Side-chain changes in a nanobody against a bacterial GIY-YIG domain-containing protein

The target is a bacterial GIY-YIG domain-containing protein, represented by this sequence: MEYYVYIIYNEVHDKYYIGQTYSLEKRITEHNLGLSKYTSKYIGGWKMIYSEKFQTREDAMKRERFLKKQKSKNFYRKLANQFMGN

The starting binder is a nanobody, numbered sequentially along its chain: QVQLQESGGGLVQAGGSLRLSCAASGNIRNIIVMGWYRQAPGKEREFVAGIPSDGNTKYADSVKGRFTISRDNAKNTVYLQMNSLKPEDTAVYYCAVLQRLSPSYFYFKFYWGQGTQVTVSS

Computed backbone of the complex, before any changes:
């Protein structure tokens, strides 16, 4: 079973959110339709700027905790730019 | 690289109806959700209705039973039929799309239209 860690960004509110899912498409859809309590304050406008695949949930959870601990817009922006090939 | 063009806004009396349209053009491959959001003066932009590619429509509680979203895939156009309009529905209505960027499935872009004014007078 595949696990994903992702970063989404809302340009209107300049907010980043880090999460984990087994389905990137379902999850980004939920964020934009107001079906996620974690982003329900800012419904719509979420784009996915980074994702990373893992074979185990444990490894994905470790990565998710690492990304959340950074608490740095510059870090997330730089990571996303390298990931998109900019 | 998706362009969105809203139309159908205007002034209408309470209890009336309007139909909004939004045509998507440009690089329109892999649009997975089309939707409508609105923003009243001094308030945050809020979700109104969305139609994912699977057809499982979603509505904000404040518009359920009064608004209907539909999609014409041949024209890449989304519609919002607004019935039983109330003064509190007064807002700028924004069309929006969520696009999956191929080939990786890990890039999703969200596009906003320019908005169309809906004004409901008592």
């Amino acid at each position: 079973m595949e696990y994903y860690v992702y970063i989404i960004y809302n340009e209107v509110h300049d907010k980043y959110y880090i999460g984990q899912t087994y389905s990137l498409e379902k999850r980004i859809t939920e964020h934009n339709l107001g079906l996620s309590k974690y982003t329900s304050k800012y419904i719509g406008g979420w784009k996915m700027i980074y994702s990373e695949k893992f074979q185990t949930r444990e490894d994905a959870m470790k990565r998710e905790r690492f990304l959340k601990k950074q608490k740095s817009k510059n870090f997330y922006r730089k990571l996303a730019n390298q990931f998109m090939g900019n | 690289q998706v362009q969105l063009q809203e139309s159908g806004g205007g002034l209408v009396q309470a209890g009336g109806s309007l139909r909004l349209s939004c045509a998507a053009s440009g690089n329109i491959r892999n649009i997975i959700v089309m939707g409508w959001y609105r923003q009243a003066p001094g308030k945050e932009r809020e979700f109104v209705a969305g139609i994912p590619s699977d057809g499982n429509t979603k509505y904000a509680d404040s518009v359920k039973g009064r608004f209907t979203i539909s999609r014409d895939n041949a024209k890449n156009t989304v519609y919002l039929q607004m019935n039983s309009l109330k003064p509190e529905d007064t807002a700028v209505y924004y069309c929006a799309v969520l696009q999956r960027l191929s080939p990786s499935y890990f890039y999703f872009k969200f596009y906003w239209g320019q908005g169309t004014q809906v004004t409901v007078s008592s």

All structures and binding effects described here are inferred by computation rather than observed.

The first trial evaluates F106->W and F110->S in the binder's CDR3, and the variant is predicted to bind far more weakly than the starting design, which remains the baseline. F106 only grazes the target, whereas F110 rests against target N32, G44 and G45. The variant has no reliable placement, perhaps because a small, polar serine cannot cover the backbone that these glycines leave exposed.

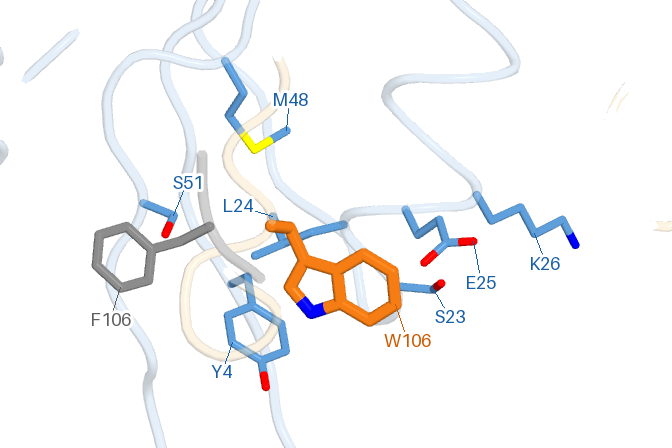
F106->W near target L24, M48 and S51, with the old side chain gray, the new one orange and target residues blue. Each close-up shows one of several predicted models, with close polar atoms joined by dashes; the text follows the consensus of the predictions, so the two can differ.

One would expect the second variant, with L98->D, F106->L and F110->L, to bind much more weakly than the baseline. Binder L98 lies against target I28, so aspartate would bring a charge onto a nonpolar surface. Burying that charge is a plausible cost, but no dependable complex emerges and the three changes cannot be separated.

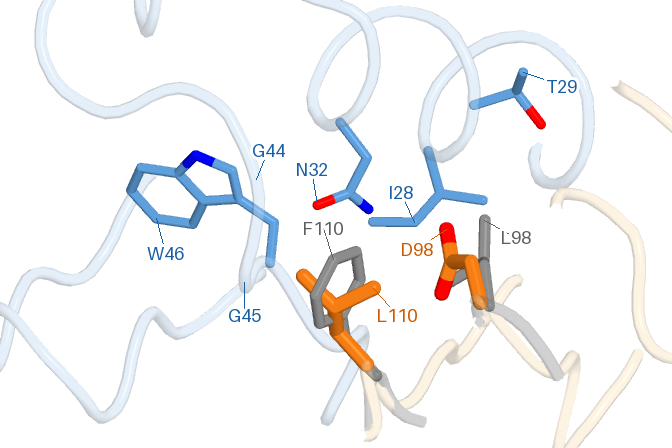
F110->L and L98->D, overlaid on the baseline pose, near target I28, N32 and G44.

The variant with L98->M and F106->V shows poorer predicted binding. M98 keeps target I28 and adds T29, while V106 settles against target L24. In CDR2, however, P52 and K58 lose their contacts with target L33 and L35, which may outweigh the local gains.

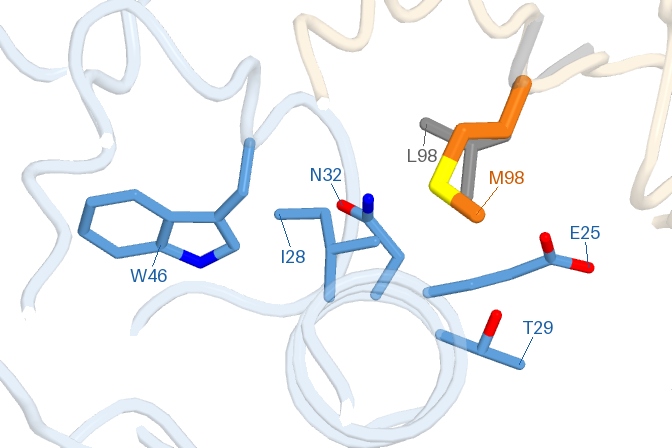
L98->M beside target I28 and T29.

For G50->Y and P52->W in CDR2, the prediction is impaired binding. Where glycine hardly reached, Y50 contacts target L33 and L35 and hydrogen-bonds to the L33 backbone, and W52 retains the proline's contact with that leucine. Yet the binder shifts, and its I32 and V33 leave target E25 and T29. Fitting two large rings here may come at the expense of CDR1.

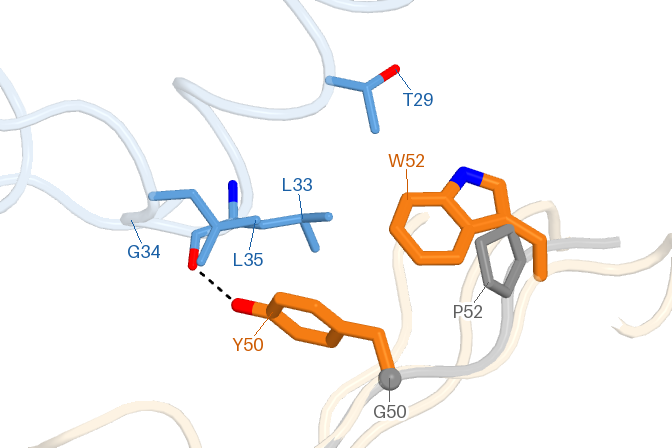
G50->Y and P52->W near target L33 and L35, with the baseline overlaid on the new pose.

The modelled interaction suffers with I32->V, P52->L and F106->M. M106 engages target M48 and M84, but the shorter V32 loosens its contact with target E25, and L52 fails to hold target L33 as proline did. The binder also shifts, so the loss cannot be traced to one change.

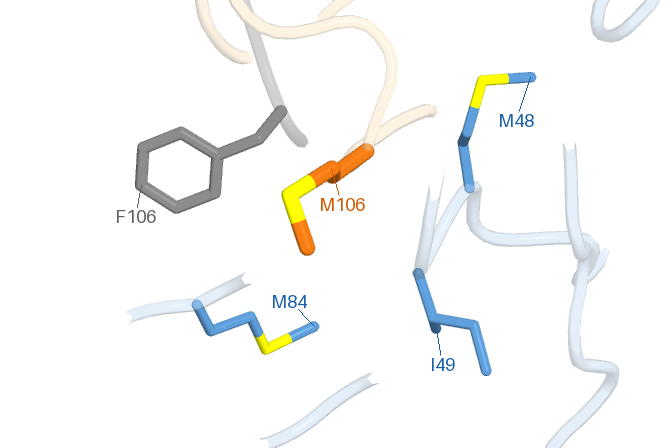
F106->M near target M48 and M84, with the baseline overlaid on the new pose.

The sixth trial evaluates L98->T, Y105->W and F110->S, and predicted binding is far weaker. Y105 has no stable contact to lose, whereas L98 and F110 cover target I28, N32, G44 and G45. No convincing complex forms, possibly because two hydrophobic contact residues become small and polar at once.

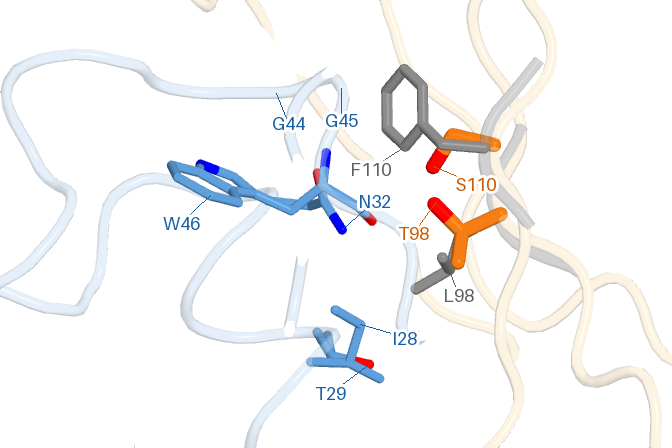
F110->S and L98->T, overlaid on the baseline pose, near target I28, N32 and G44.

With L98->V, R100->P and Y107->S, one would expect much weaker binding. The changes shorten the side chain facing target I28, remove a salt bridge to target E25 and take away the ring lying on target F83 and M84. Proline may also constrain CDR3, but the variant cannot be placed well enough to distinguish these causes.

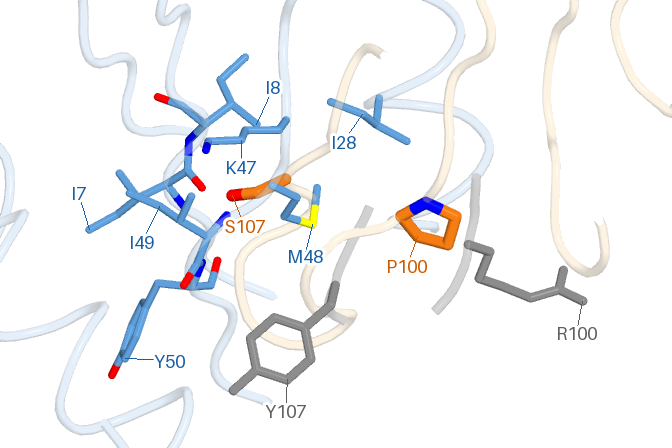
Y107->S and R100->P, overlaid on the baseline pose, with target I28, K47 and M48.

The variant with R100->L, F106->L and F110->L shows better predicted binding and becomes the baseline. The salt bridge to target E25 disappears, but the binder shifts and L106 nestles among target L24, E25, I28 and M48, where phenylalanine made only glancing contact. L110 now meets target I43 and G44, and binder Y37 moves its hydrogen bond from the backbone of target N32 to that of L33. Better hydrophobic fit plausibly repays the lost charge pair. Both F106->L and F110->L also appear in the second trial, suggesting that its loss comes from L98->D, or that they need R100->L alongside them.

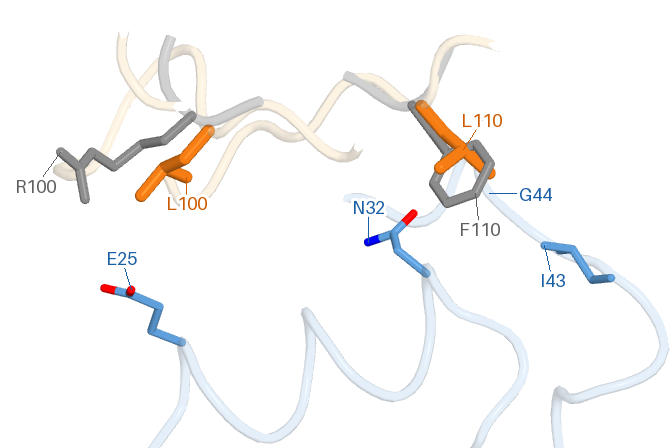
F110->L and R100->L near target E25, I43 and G44, with the previous binder overlaid on the new pose.

For K58->I and L100->Y, the computed result is impaired binding. I58 makes firmer contact with target L35 than lysine did, while Y100, like leucine, only brushes target E25. Binder Y107 gains target K47 and binder I32 loses target T29. These small exchanges do not clearly explain the decline.

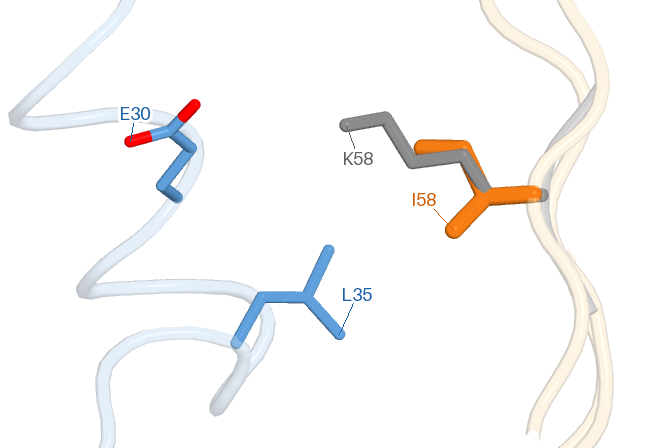
K58->I beside target E30 and L35.

The predicted interaction suffers greatly with L98->F and F108->T. In the baseline, L98 fits against target T29, N32 and L33, and F108 against I28 and T29 of the same helix. The variant finds no reliable position, perhaps because one change crowds this helix while the other uncovers it.

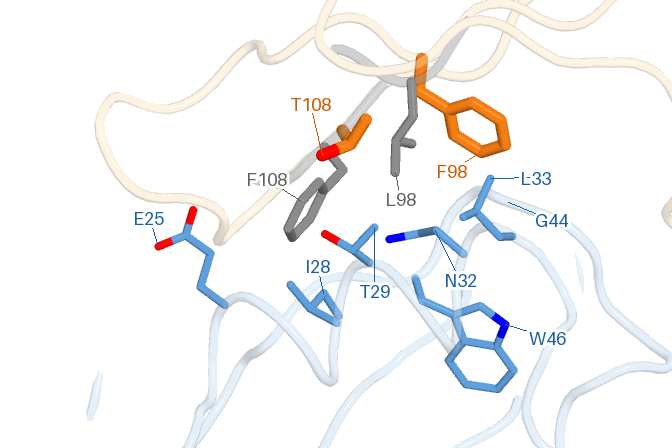
L98->F and F108->T near target I28, T29, N32 and L33.

The eleventh trial evaluates K58->I with S104->R; this binder is predicted to bind more strongly, and both changes are carried forward. I58 again lies against target L35, a natural pairing of aliphatic side chains, and R104 just reaches target M48, where serine had no lasting contact. Binder Y107 gains target K47, and binder F108 trades target T29 for N32. Since K58->I also appears in the ninth trial, its accompanying change seems to decide the outcome.

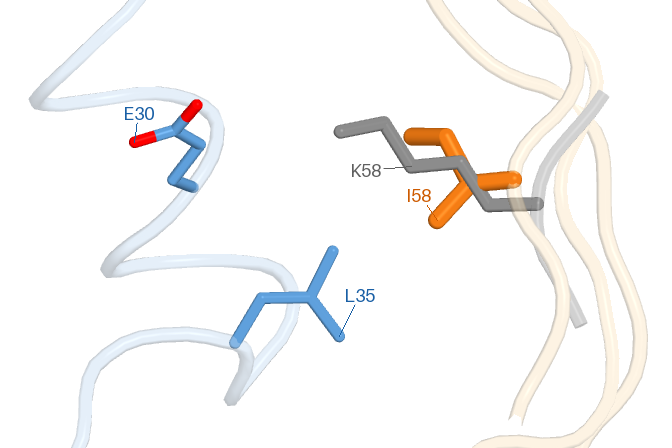
K58->I with target E30 and L35.

One would expect the variant with I58->A and L98->F to bind far more weakly than this new baseline. Alanine scarcely reaches target L35, and F98 keeps target N32 and L33 but loses T29. New hydrogen bonds from binder R104 and Y105 to the target backbone apparently do not make up for the lost packing.

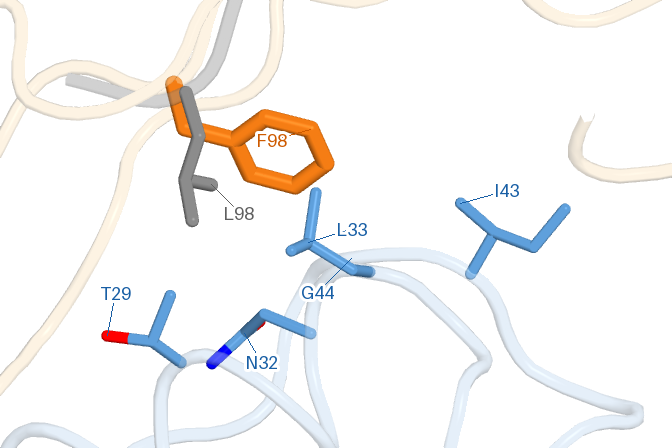
L98->F beside target T29, N32 and L33.

The variant with V33->G, L106->N and L110->F shows much poorer predicted binding. Glycine removes the side chain touching target L33, asparagine brings a polar amide to target L24, I28 and M48, and phenylalanine adds bulk at target I43 and G44. Any of these could contribute, and there is no trustworthy complex to inspect.

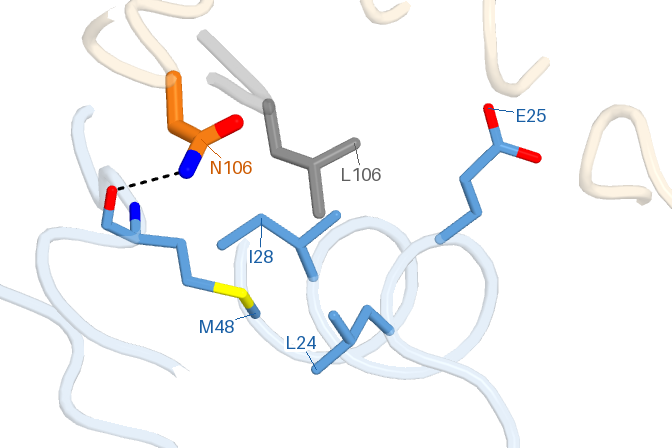
L106->N among target L24, E25, I28 and M48.

For Y105->D, F108->W and L110->R, the prediction is severely impaired binding. Y105 only skims target M48, but F108 sits on target I28 and N32, and L110 on target I43 and G44. A larger ring and a charge at these packed sites may be why no clear binding arrangement appears.

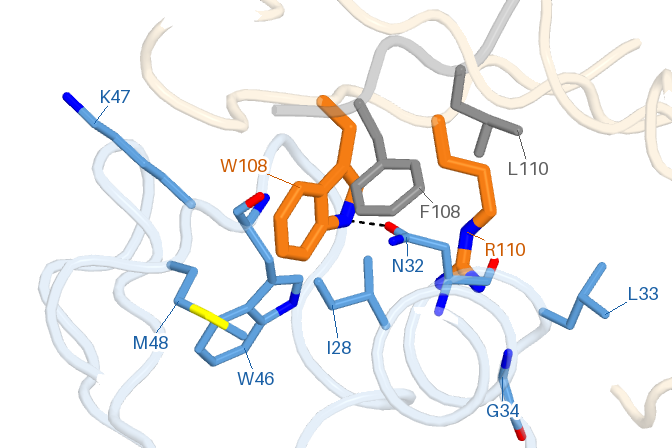
F108->W and L110->R near target I28, N32 and W46.

The modelled interaction suffers heavily with V33->M, Y105->V and L110->F. M33 keeps target L33, and V105 gains target F83 and a hydrogen bond to S51. F110 returns to target N32, G44 and G45, and the binder partly resumes its starting contacts, with its Y37 bonding to target N32 and its F47 leaving target L35. This suggests that leucine at 110 helps sustain the newer pose.

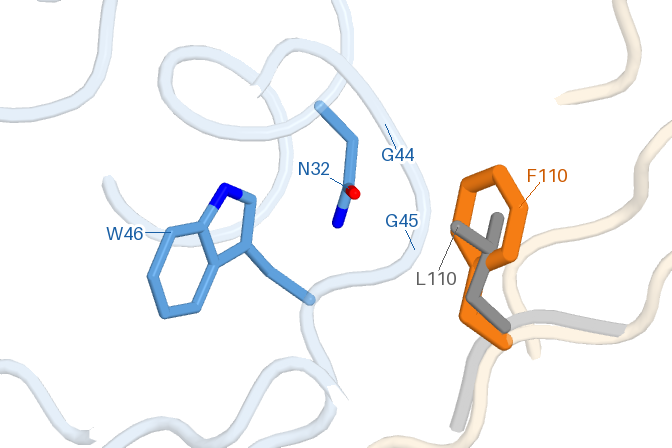
L110->F near target N32, G44 and G45, with the baseline overlaid on the new pose.

The sixteenth trial evaluates I32->T, L98->I and L106->I, and the binder is predicted to bind far more weakly. Binder I32 touches target T29, and the two leucines lie along the target helix from L24 to L33. Isoleucine is similarly hydrophobic but branches closer to the backbone, so the lack of a settled complex hints that shape matters, although the polar T32 may also contribute.

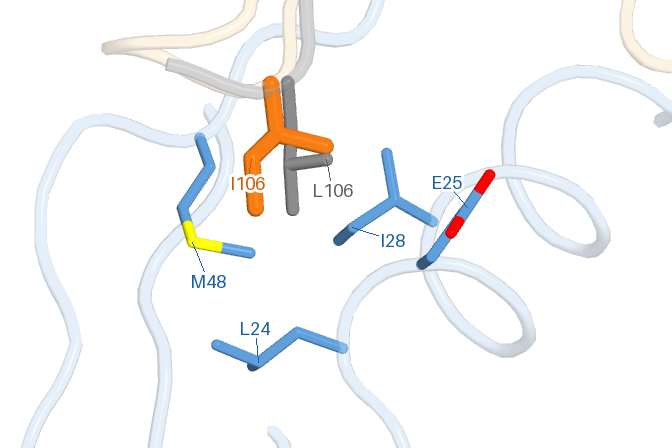
L106->I among target L24, E25, I28 and M48.

With V33->W and Y107->D, one would expect binding about as tight as that of the baseline, which is retained. W33 contacts target L33 as valine did, while D107 gives up target K47 and M84. Either the tyrosine contributes little in this pose or the larger tryptophan offsets its loss.

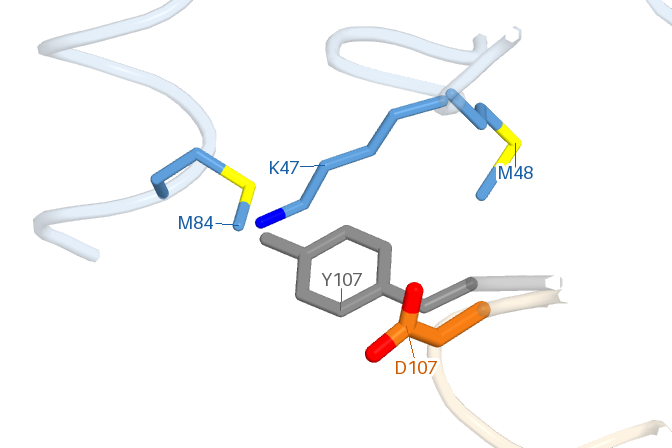
Y107->D near target K47, M48 and M84.

The variant with I32->V, Y105->W and Y107->R shows better predicted binding and becomes the baseline. Whereas Y105 hardly met target M48, W105 lays its broad ring against target F83 and M84. R107 leaves target M84, stays against K47 and adds a hydrogen bond to the M48 backbone. These gains plausibly outweigh the loss of target T29 by the shorter V32, though no change is tested alone.

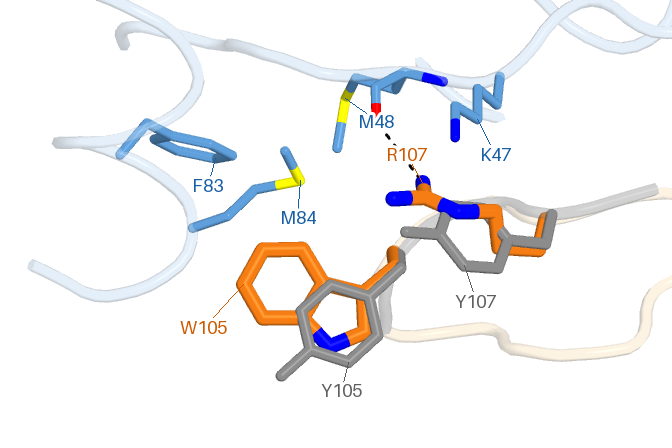
Y107->R and Y105->W near target K47, M48, F83 and M84.

The computed interaction suffers sharply with W105->L, L106->R and L110->N. The changes shrink the side chain on target F83 and M84, put a charge among target L24, I28 and M48, and set an amide beside target I43. No credible complex results, consistent with disruption of three largely hydrophobic contacts.

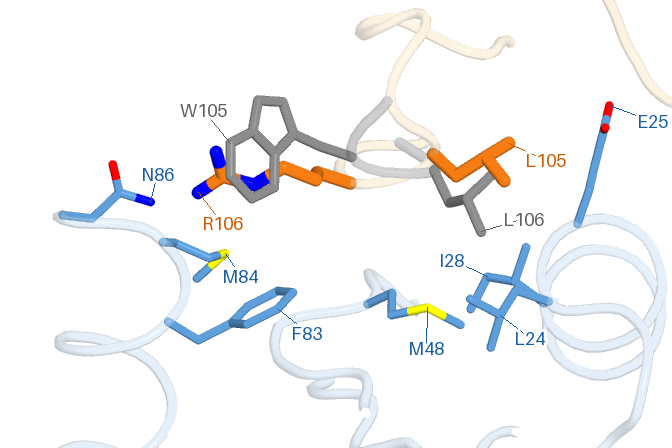
L106->R and W105->L near target L24, I28, M48, F83 and M84.

The best design overall comes from the eighteenth trial. It carries I32->V, K58->I, R100->L, S104->R, Y105->W, F106->L, Y107->R and F110->L, has a confidently modelled interface, and is predicted to bind far better than the starting design.

Its sequence is: QVQLQESGGGLVQAGGSLRLSCAASGNIRNIVVMGWYRQAPGKEREFVAGIPSDGNTIYADSVKGRFTISRDNAKNTVYLQMNSLKPEDTAVYYCAVLQLLSPRWLRFKLYWGQGTQVTVSS

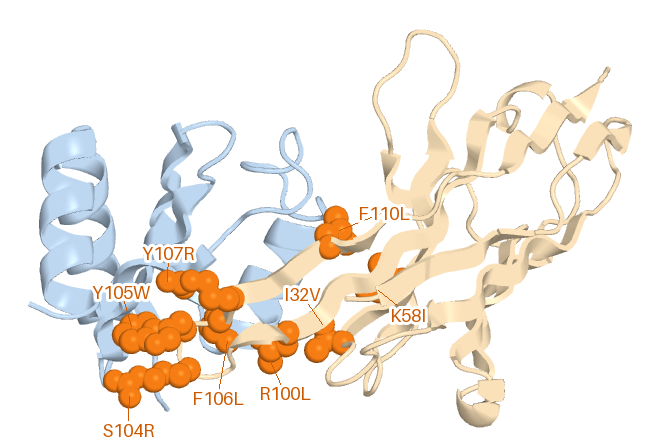
The final complex, with the target pale blue, the binder pale orange and side chains that differ from the start as orange spheres.

The predictions favor a mostly hydrophobic binder surface along the target helix from L24 to L33, supplied chiefly by CDR3. Binder L106 fits among target L24, E25, I28 and M48, binder F108 covers target I28, and binder L98 spans target T29, N32 and L33. Beside the helix, they favor leucine at binder position 110, against target I43 and G44. Binder V33 and Y37 hold target L33, binder F47 and I58 cover target L35, and binder Y37 and W112 meet target I43. At the edge, the favored combination is a large aromatic residue at 105 for target F83 and M84, with an arginine at 107 that bonds to the backbone of target M48.

The predictions do not require a salt bridge to target E25. They disfavor variants with polar or charged residues at binder positions 98, 106, 108 or 110, and those that restore phenylalanine at 110 after the pose shifts. Every variant that replaces L98 fares worse, even when the replacement is hydrophobic. Because the changes come in groups, these preferences remain inferences, but together they favor keeping leucine at 98, 106 and 110 and seeking further contacts around that core.